# Mutating a minibinder against a DUF1569 domain-containing protein

The target was a DUF1569 domain-containing protein from Hymenobacteraceae.

Target sequence: MSANFLTASDNDALCARIQQLRPDSVRHWGKMTASQMVVHCTDQLRVSRGEKAVNSTRLPGFIKPLVKWLVVSRLKAFKPGMRTLKELDAEAGMTPPTTFEADRDVLLGLLERDKYGPQGVEHPVFGHLTAQEFGEVTWKHLDHHLRQFGV

Starting binder sequence: SPKMAKIKSLIREFIALLKELFAADAGEDNSAVDVFIDLFEQFLENLDGEGEDEVIAIKSYYVKRFRAHVEKVKREKAQ

The predicted pose of the binder on its target:
């Protein structure tokens, strides 16, 4: 079974890993600080929730199922050094960090499973994600960045 | 295998089209295109001679249709 942040066991494990982060946690790749990574993950969730807009107009709508298949079904993990959307980039459009503890608490709050229903989400890049697809891709993204910081 | 070589060739052509789109739309926010290039390059790197049924989503239909889109963007930028 693929890991999914909407299951109790996978959610508890993710939140425990996030609680191990410190402001001075050392990254294994990339340029972000631990604080920036926390806000980056929060902004990714905001995009999935329709709370942060991204520019997806450069790609035609017929490509979305192909990209969703690739990201959700085909790729098991993201490669270190993968680029990101401008709106999620710490050096561009990402939300500026505040305090580490406040930003971490925002992320943990957005991971509360009760916030998500069975209908899934409408993602501006992937199109419709079922609840399972959303849960799996969000876990994969969080797992990638937690590994980036050794947790 | 000849079938896997064809599949890899289609994926390479699709990556090339994404790069053409990025170049044609230079000066605009192309970060979604950049992300897709990285994803498809990772896909190509991890592809082997097995799992041909898993890669049927990249078909000449998608390449042809995406090429038409890139040419449309080029025409609109030239106006």
């Amino acid at each position: 079974m693929s890991a999914n942040f909407l299951t109790a066991s996978d959610n508890d494990a993710l939140c425990a890993r996030i609680q191990q982060l410190r402001p001075d946690s050392v990254r294994h790749w990339g340029k972000m600080t631990a604080s920036q990574m926390v806000v980056h993950c929060t902004d990714q969730l905001r995009v999935s929730r329709g709370e942060k807009a991204v520019n997806s107009t450069r790609l035609p709508g017929f490509i979305k199922p192909l990209v969703k298949w690739l990201v959700v079904s085909r790729l098991k993990a993201f490669k270190p050094g993968m680029r990101t959307l401008k709106e999620l980039d710490a050096e561009a459009g990402m939300t500026p960090p505040t305090t580490f503890e406040a930003d971490r608490d925002v992320l943990l709050g957005l991971l509360e499973r009760d916030k998500y229903g069975p209908q899934g989400v409408e993602h501006p890049v992937f199109g419709h994600l079922t609840a399972q697809e959303f849960g799996e891709v969000t876990w994969k993204h969080l797992d990638h960045h937690l590994r980036q910081f050794g947790v | 295998s000849p079938k896997m070589a064809k599949i890899k060739s289609l994926i390479r052509e699709f990556i090339a089209l994404l790069k053409e789109l990025f170049a044609a739309d230079a000066g605009e926010d192309n970060s979604a295109v950049d992300v897709f290039i990285d994803l498809f390059e990772q896909f190509l790197e991890n592809l082997d001679g097995e799992g041909e049924d898993e890669v049927i989503a990249i078909k000449s239909y998608y390449v042809k249709r995406f090429r038409a889109h890139v040419e449309k963007v080029k025409r609109e930028k030239a106006q």

All structures and binding outcomes described here were predicted by computation, and none was measured.

## 1. Ala57→Lys

Ala57→Lys left the modelled interface about level with that of the starting design, which served as the first reference. Ala57, in the binder's third helix, had no steady contact with the target, whereas the longer lysine lay against target Trp69. Lysine's hydrocarbon stem can suit an aromatic ring, but the added contact brought no evident benefit, and the mutation was not kept.

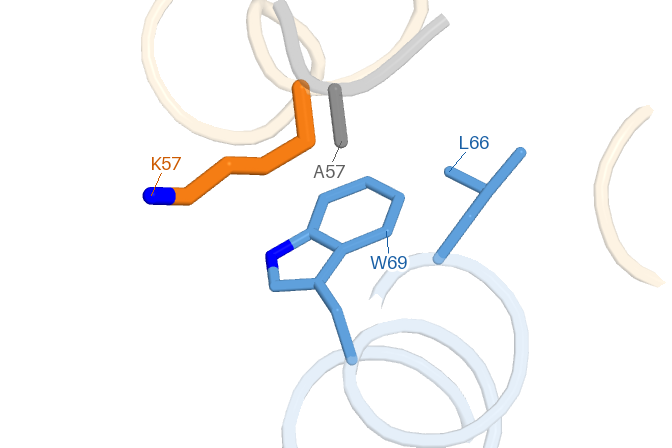
Ala57→Lys is shown near target Leu66 and Trp69, with the old side chain in gray, the new one in orange and target residues in blue. These views use one predicted model apiece and draw its polar contacts as dashes; a bond that most other predictions lack is treated as absent in the text.

## 2. Tyr62→Gln

With Tyr62→Gln, also in helix 3, the modelled interface neither improved nor deteriorated. The binder's tyrosine had rested on target Phe62, Ile63 and Leu66, while glutamine only grazed Phe62. Losing so much packing without a clear cost suggested that this ring was dispensable. The reference retained tyrosine.

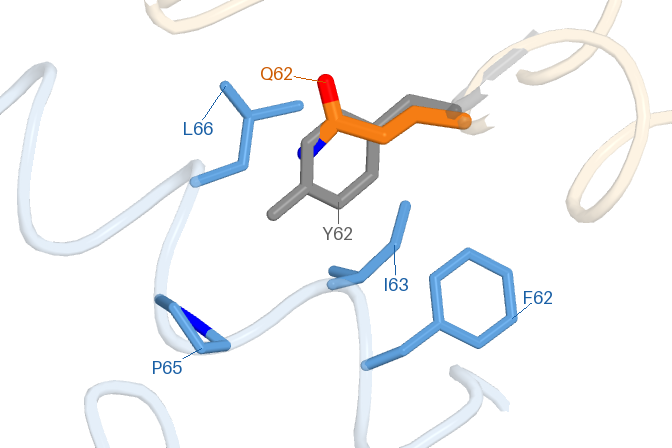
Tyr62→Gln is shown with target Phe62, Ile63, Pro65 and Leu66.

## 3. Gln42→Glu

Gln42→Glu, in binder helix 2, made little difference to the modelled interface and was set aside. Glutamine had hydrogen-bonded to the backbone of target Ala77 and Lys79. Glutamate gave up those bonds and the packing against target Phe78, but formed a salt bridge with Lys79, which may have offset the losses. Elsewhere, binder Asp25 stopped packing against target Arg58.

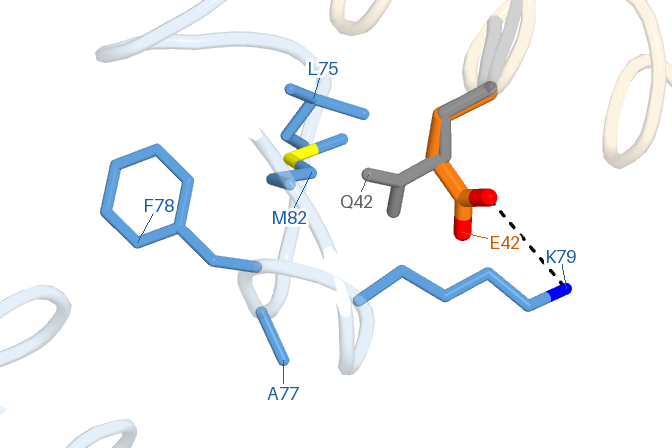
Gln42→Glu appears among target Leu75, Ala77, Phe78, Lys79 and Met82.

## 4. Asp25→Asn

The modelled interface improved with Asp25→Asn, and this candidate became the reference. Asp25, in binder helix 1, had packed against target Arg58 and formed a salt bridge with it. Asparagine, similar in size but uncharged, scarcely reached that arginine, and binder Phe14 also lost its contact with target Leu66. These losses did not explain the gain, although they indicated that the salt bridge was not required.

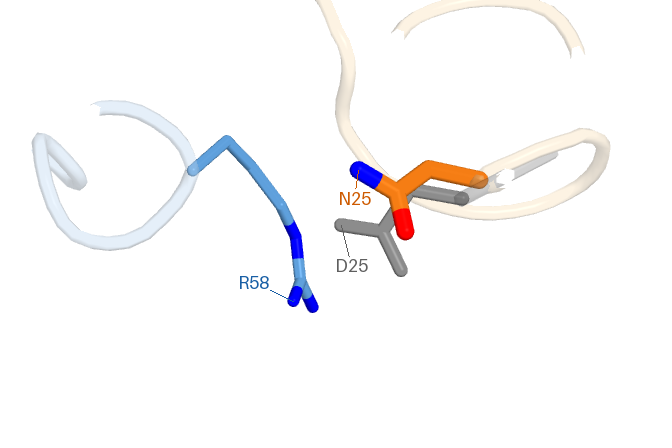
Asp25→Asn is shown beside target Arg58.

## 5. His69→Asp

His69→Asp caused the modelled interface to deteriorate sharply and was rejected. Histidine, in binder helix 3, had sat against target Pro60; aspartate met target Phe62 instead. Binder Val33 and Phe66 both lost their packing on target Leu59, although contacts appeared elsewhere, including binder Ile58 with target Trp69. A carboxylate is costly to remove from water, and this nonpolar patch probably offered little in return.

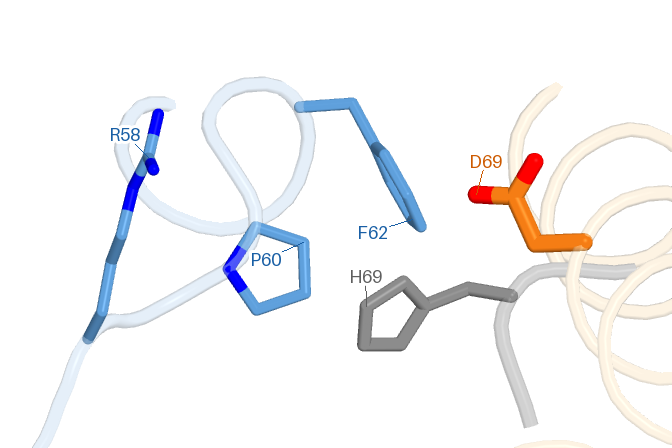
His69→Asp is shown with target Arg58, Pro60 and Phe62.

## 6. Phe22→Lys

After Phe22→Lys, the modelled interface was much as before, and the reference stood. Phe22, in binder helix 1, had made no lasting target contact. Lysine placed a positive charge near target Arg83, while binder Ile58 gained packing against target Trp69. The like charges may have been screened by water, or their repulsion balanced by the new packing.

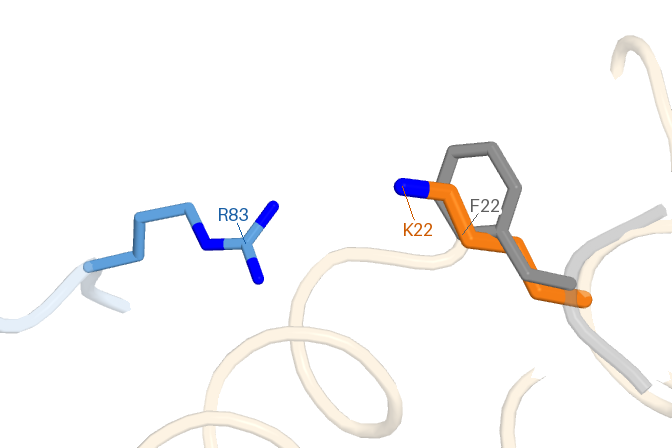
Phe22→Lys appears near target Arg83.

## 7. Glu45→Asp

Glu45→Asp had no appreciable effect on the modelled interface. The glutamate in binder helix 2 had formed a salt bridge with target Lys79, but aspartate, shorter by a methylene group, found no steady partner. The bridge probably contributed little, as is common for charge pairs that compete with water. Glutamate was retained.

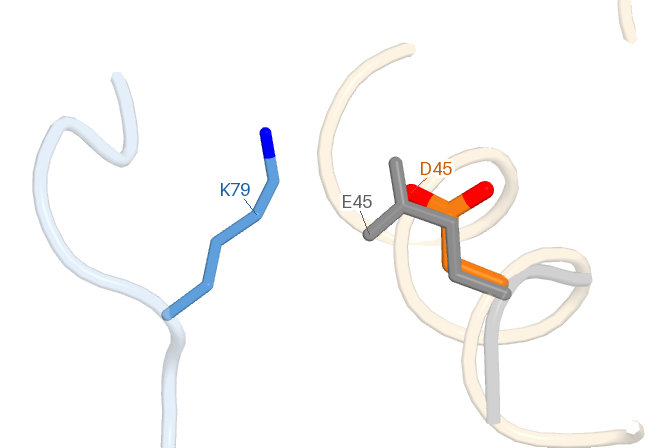
Glu45→Asp is shown beside target Lys79.

## 8. Asp38→Tyr

The modelled interface deteriorated with Asp38→Tyr, so the reference was unchanged. From binder helix 2, aspartate had held target Arg83 through both a salt bridge and a hydrogen bond to its backbone. Tyrosine lost both, bonding instead to the backbone of target Lys79 and lying along Gly81, Met82 and Arg83. Broader packing apparently could not replace a compact acid matched to the loop's charge and backbone.

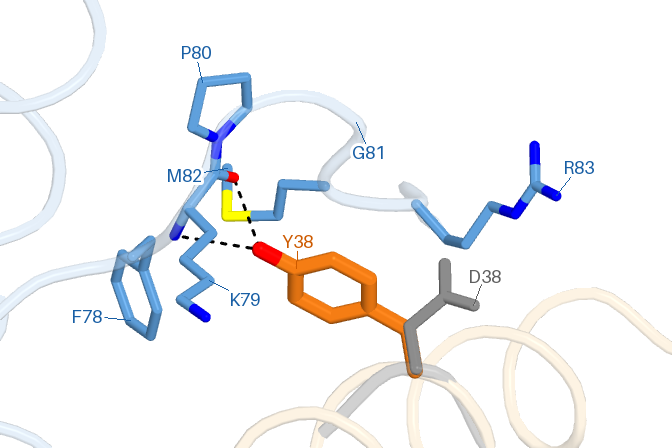
Asp38→Tyr is shown with the target segment from Phe78 to Arg83.

## 9. Asp34→Glu

In the Asp34→Glu candidate, the modelled interface held steady. Either acid at this site in binder helix 2 packed against target Arg83 and formed a salt bridge with it. The flexible arginine presumably accommodated the extra length while the charge pairing was preserved. The mutation was not carried forward.

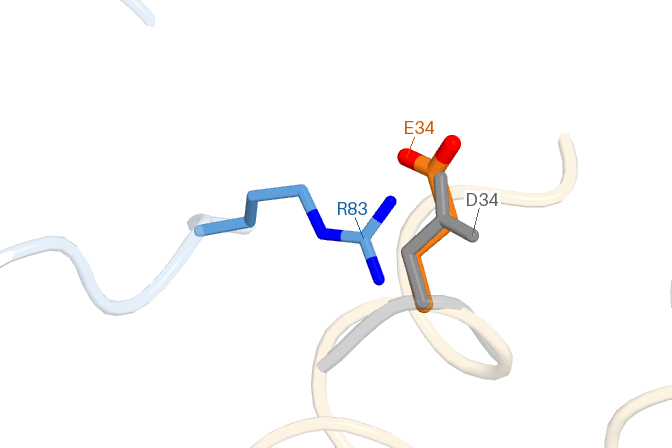
Asp34→Glu appears beside target Arg83.

## 10. Asn46→Trp

Asn46→Trp brought a large deterioration in the modelled interface and was discarded. Asparagine, in binder helix 2, had only brushed target Arg74 and Leu75, and tryptophan made just a glancing contact with Arg74. Binder Phe43 gained packing on target Leu75, while binder Phe66 lost it on target Ile63. The bulky ring may have disturbed the binder's seating, but these modest shifts did not account for so large an effect.

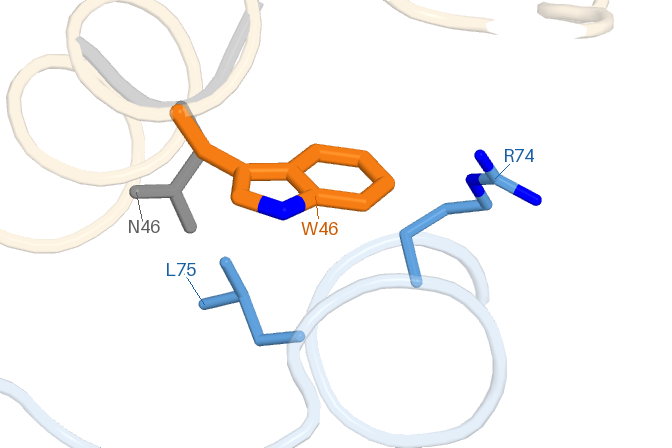
Asn46→Trp is shown with target Arg74 and Leu75.

## 11. Val35→Arg

When Val35→Arg was introduced, the modelled interface deteriorated. Valine, in binder helix 2, had nestled against target Thr84. Arginine exchanged that contact for packing on target Leu85 and a hydrogen bond to the backbone of Arg83. A long, positive side chain was plausibly a poor match for a target loop already carrying Arg83 and Lys86. The reference kept valine.

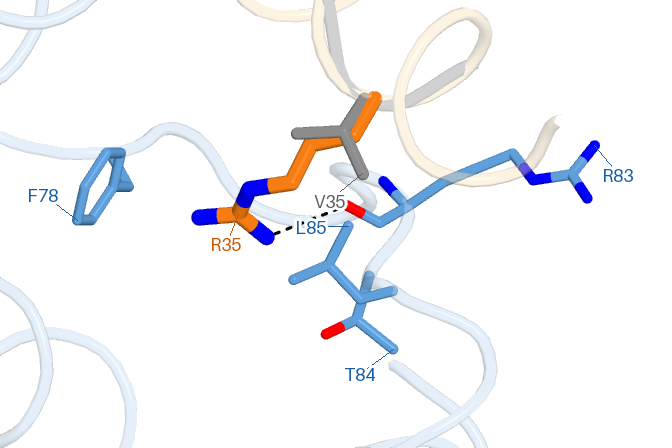
Val35→Arg appears with target Phe78, Arg83, Thr84 and Leu85.

## 12. Asp29→Lys

The charge reversal Asp29→Lys made the modelled interface deteriorate and was not adopted. Aspartate, in the loop before binder helix 2, had lain against target Lys86, close to the like charge of Glu87. Lysine did not pair with Glu87 or settle on any other target residue, and binder Glu28 lost its packing on target Arg58, despite some contact gains elsewhere. Repulsion from Lys86 may have outweighed any attraction to Glu87.

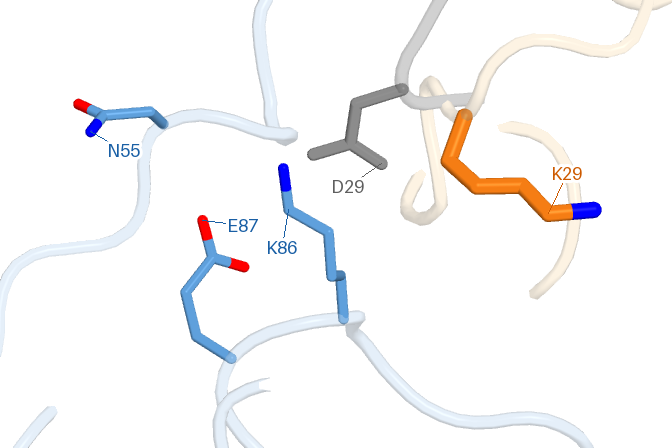
Asp29→Lys is shown with target Asn55, Lys86 and Glu87.

## 13. Phe43→Leu

The modelled interface fared about the same with Phe43→Leu, and the reference stayed in place. Phenylalanine, in binder helix 2, had touched target Trp69, Leu70 and Arg74. Leucine no longer reached Trp69 but preserved the other contacts, and binder Asp34 gained a backbone hydrogen bond to target Arg83. A smaller hydrophobic side chain thus seemed sufficient here.

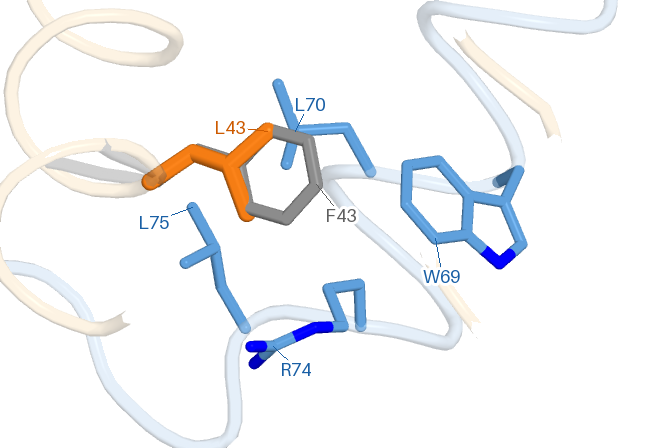
Phe43→Leu appears among target Trp69, Leu70, Arg74 and Leu75.

## 14. Val35→Ile

Val35→Ile produced no clear change in the modelled interface and was not retained. The binder's isoleucine kept valine's contact with target Thr84 and extended to Arg83 and Leu85. Taken with the arginine candidate, this suggested that the site suited a branched, nonpolar residue against Thr84, with little to gain from extra reach.

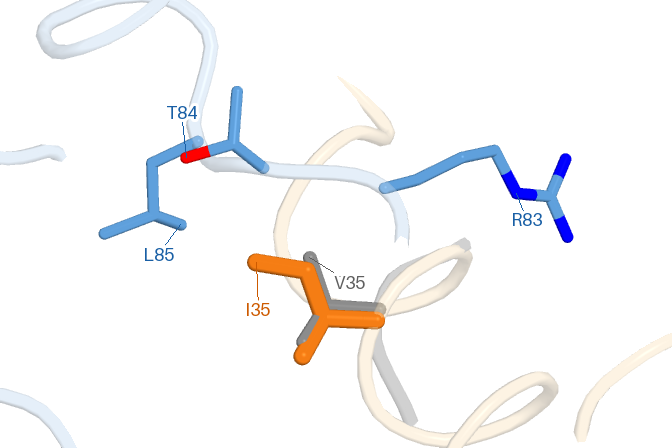
Val35→Ile is shown with target Arg83, Thr84 and Leu85.

## 15. Phe14→Trp

Phe14→Trp left the modelled interface on a par with the reference, which kept phenylalanine. The original ring, in binder helix 1, had leaned on target Ile63, whereas tryptophan leaned on Leu66. Binder Lys77 also came near the like charge of target Arg58. One hydrophobic contact had apparently been traded for another of similar worth.

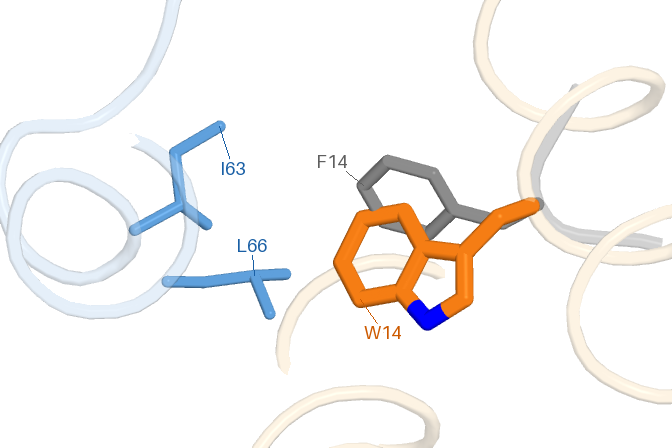
Phe14→Trp appears beside target Ile63 and Leu66.

## 16. Lys59→Leu

With Lys59→Leu, the modelled interface improved greatly, and the candidate became the reference. Lysine, in binder helix 3, had no stable target contact, and leucine only skimmed target Leu66. Elsewhere, binder Asp48 gained a salt bridge to target Arg74, and binder Glu50 a backbone hydrogen bond to the same residue. Target Leu66 regained contact with binder Phe14 and lost it with binder Ile58. Leucine, being hydrophobic and well suited to helices, may have acted indirectly by settling helix 3 and the preceding loop.

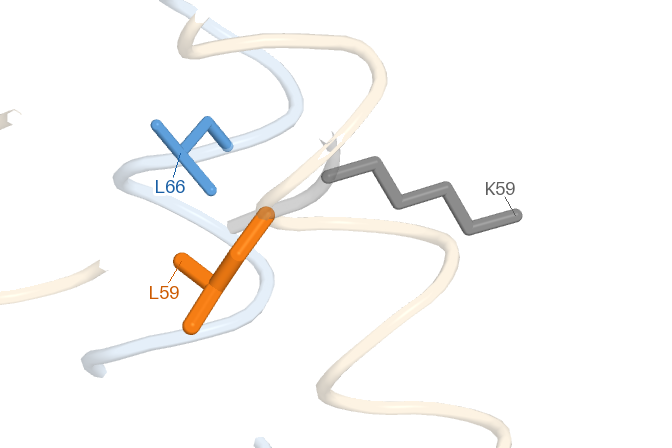
Lys59→Leu is shown near target Leu66.

## The resulting design and the target's preferences

The best design overall carried Asp25→Asn + Lys59→Leu. Its interface was predicted with confidence and was greatly improved over that of the starting design.

Final binder sequence: SPKMAKIKSLIREFIALLKELFAANAGEDNSAVDVFIDLFEQFLENLDGEGEDEVIAILSYYVKRFRAHVEKVKREKAQ

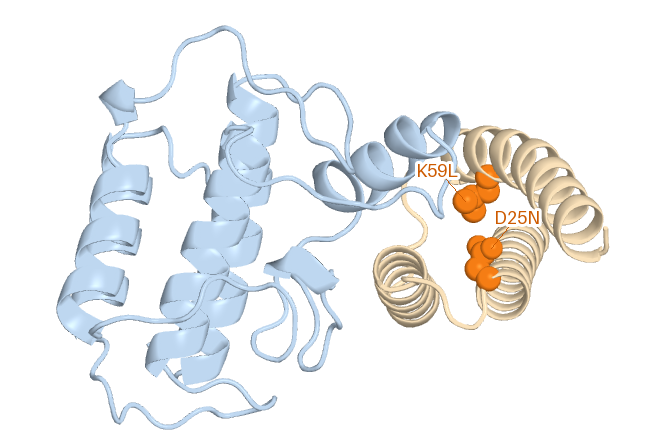
The whole final complex is shown with the target in pale blue, the binder in pale orange and the side chains from Asp25→Asn + Lys59→Leu as orange spheres.

Binder helix 2 carried most of the modelled interface. Its Phe36, Leu39, Phe40 and Phe43 covered a hydrophobic target surface that included Leu66, Val67, Leu70 and Val71. Of these binder positions, only 43 was varied, and it accepted leucine. Binder Phe14, Phe66 and His69 extended the packing over the target stretch from Leu59 to Leu66.

Along the target's basic loop, the predictions favored acids on the binder: aspartate at 38 and either aspartate or glutamate at 34, both facing Arg83, and aspartate over lysine at 29, facing Lys86. Valine or isoleucine suited binder position 35. The predictions also favored neutral asparagine at binder position 25 and hydrophobic leucine at 59, although neither made much direct contact. Binder positions 14, 22, 42, 45, 57 and 62 each tolerated the substitution tried.

On the binder, the predictions weighed against positive charge at 29 or 35 and tyrosine at 38, and most strongly against a bulky tryptophan at 46 or an aspartate at 69, beside the target's nonpolar Pro60 and Phe62.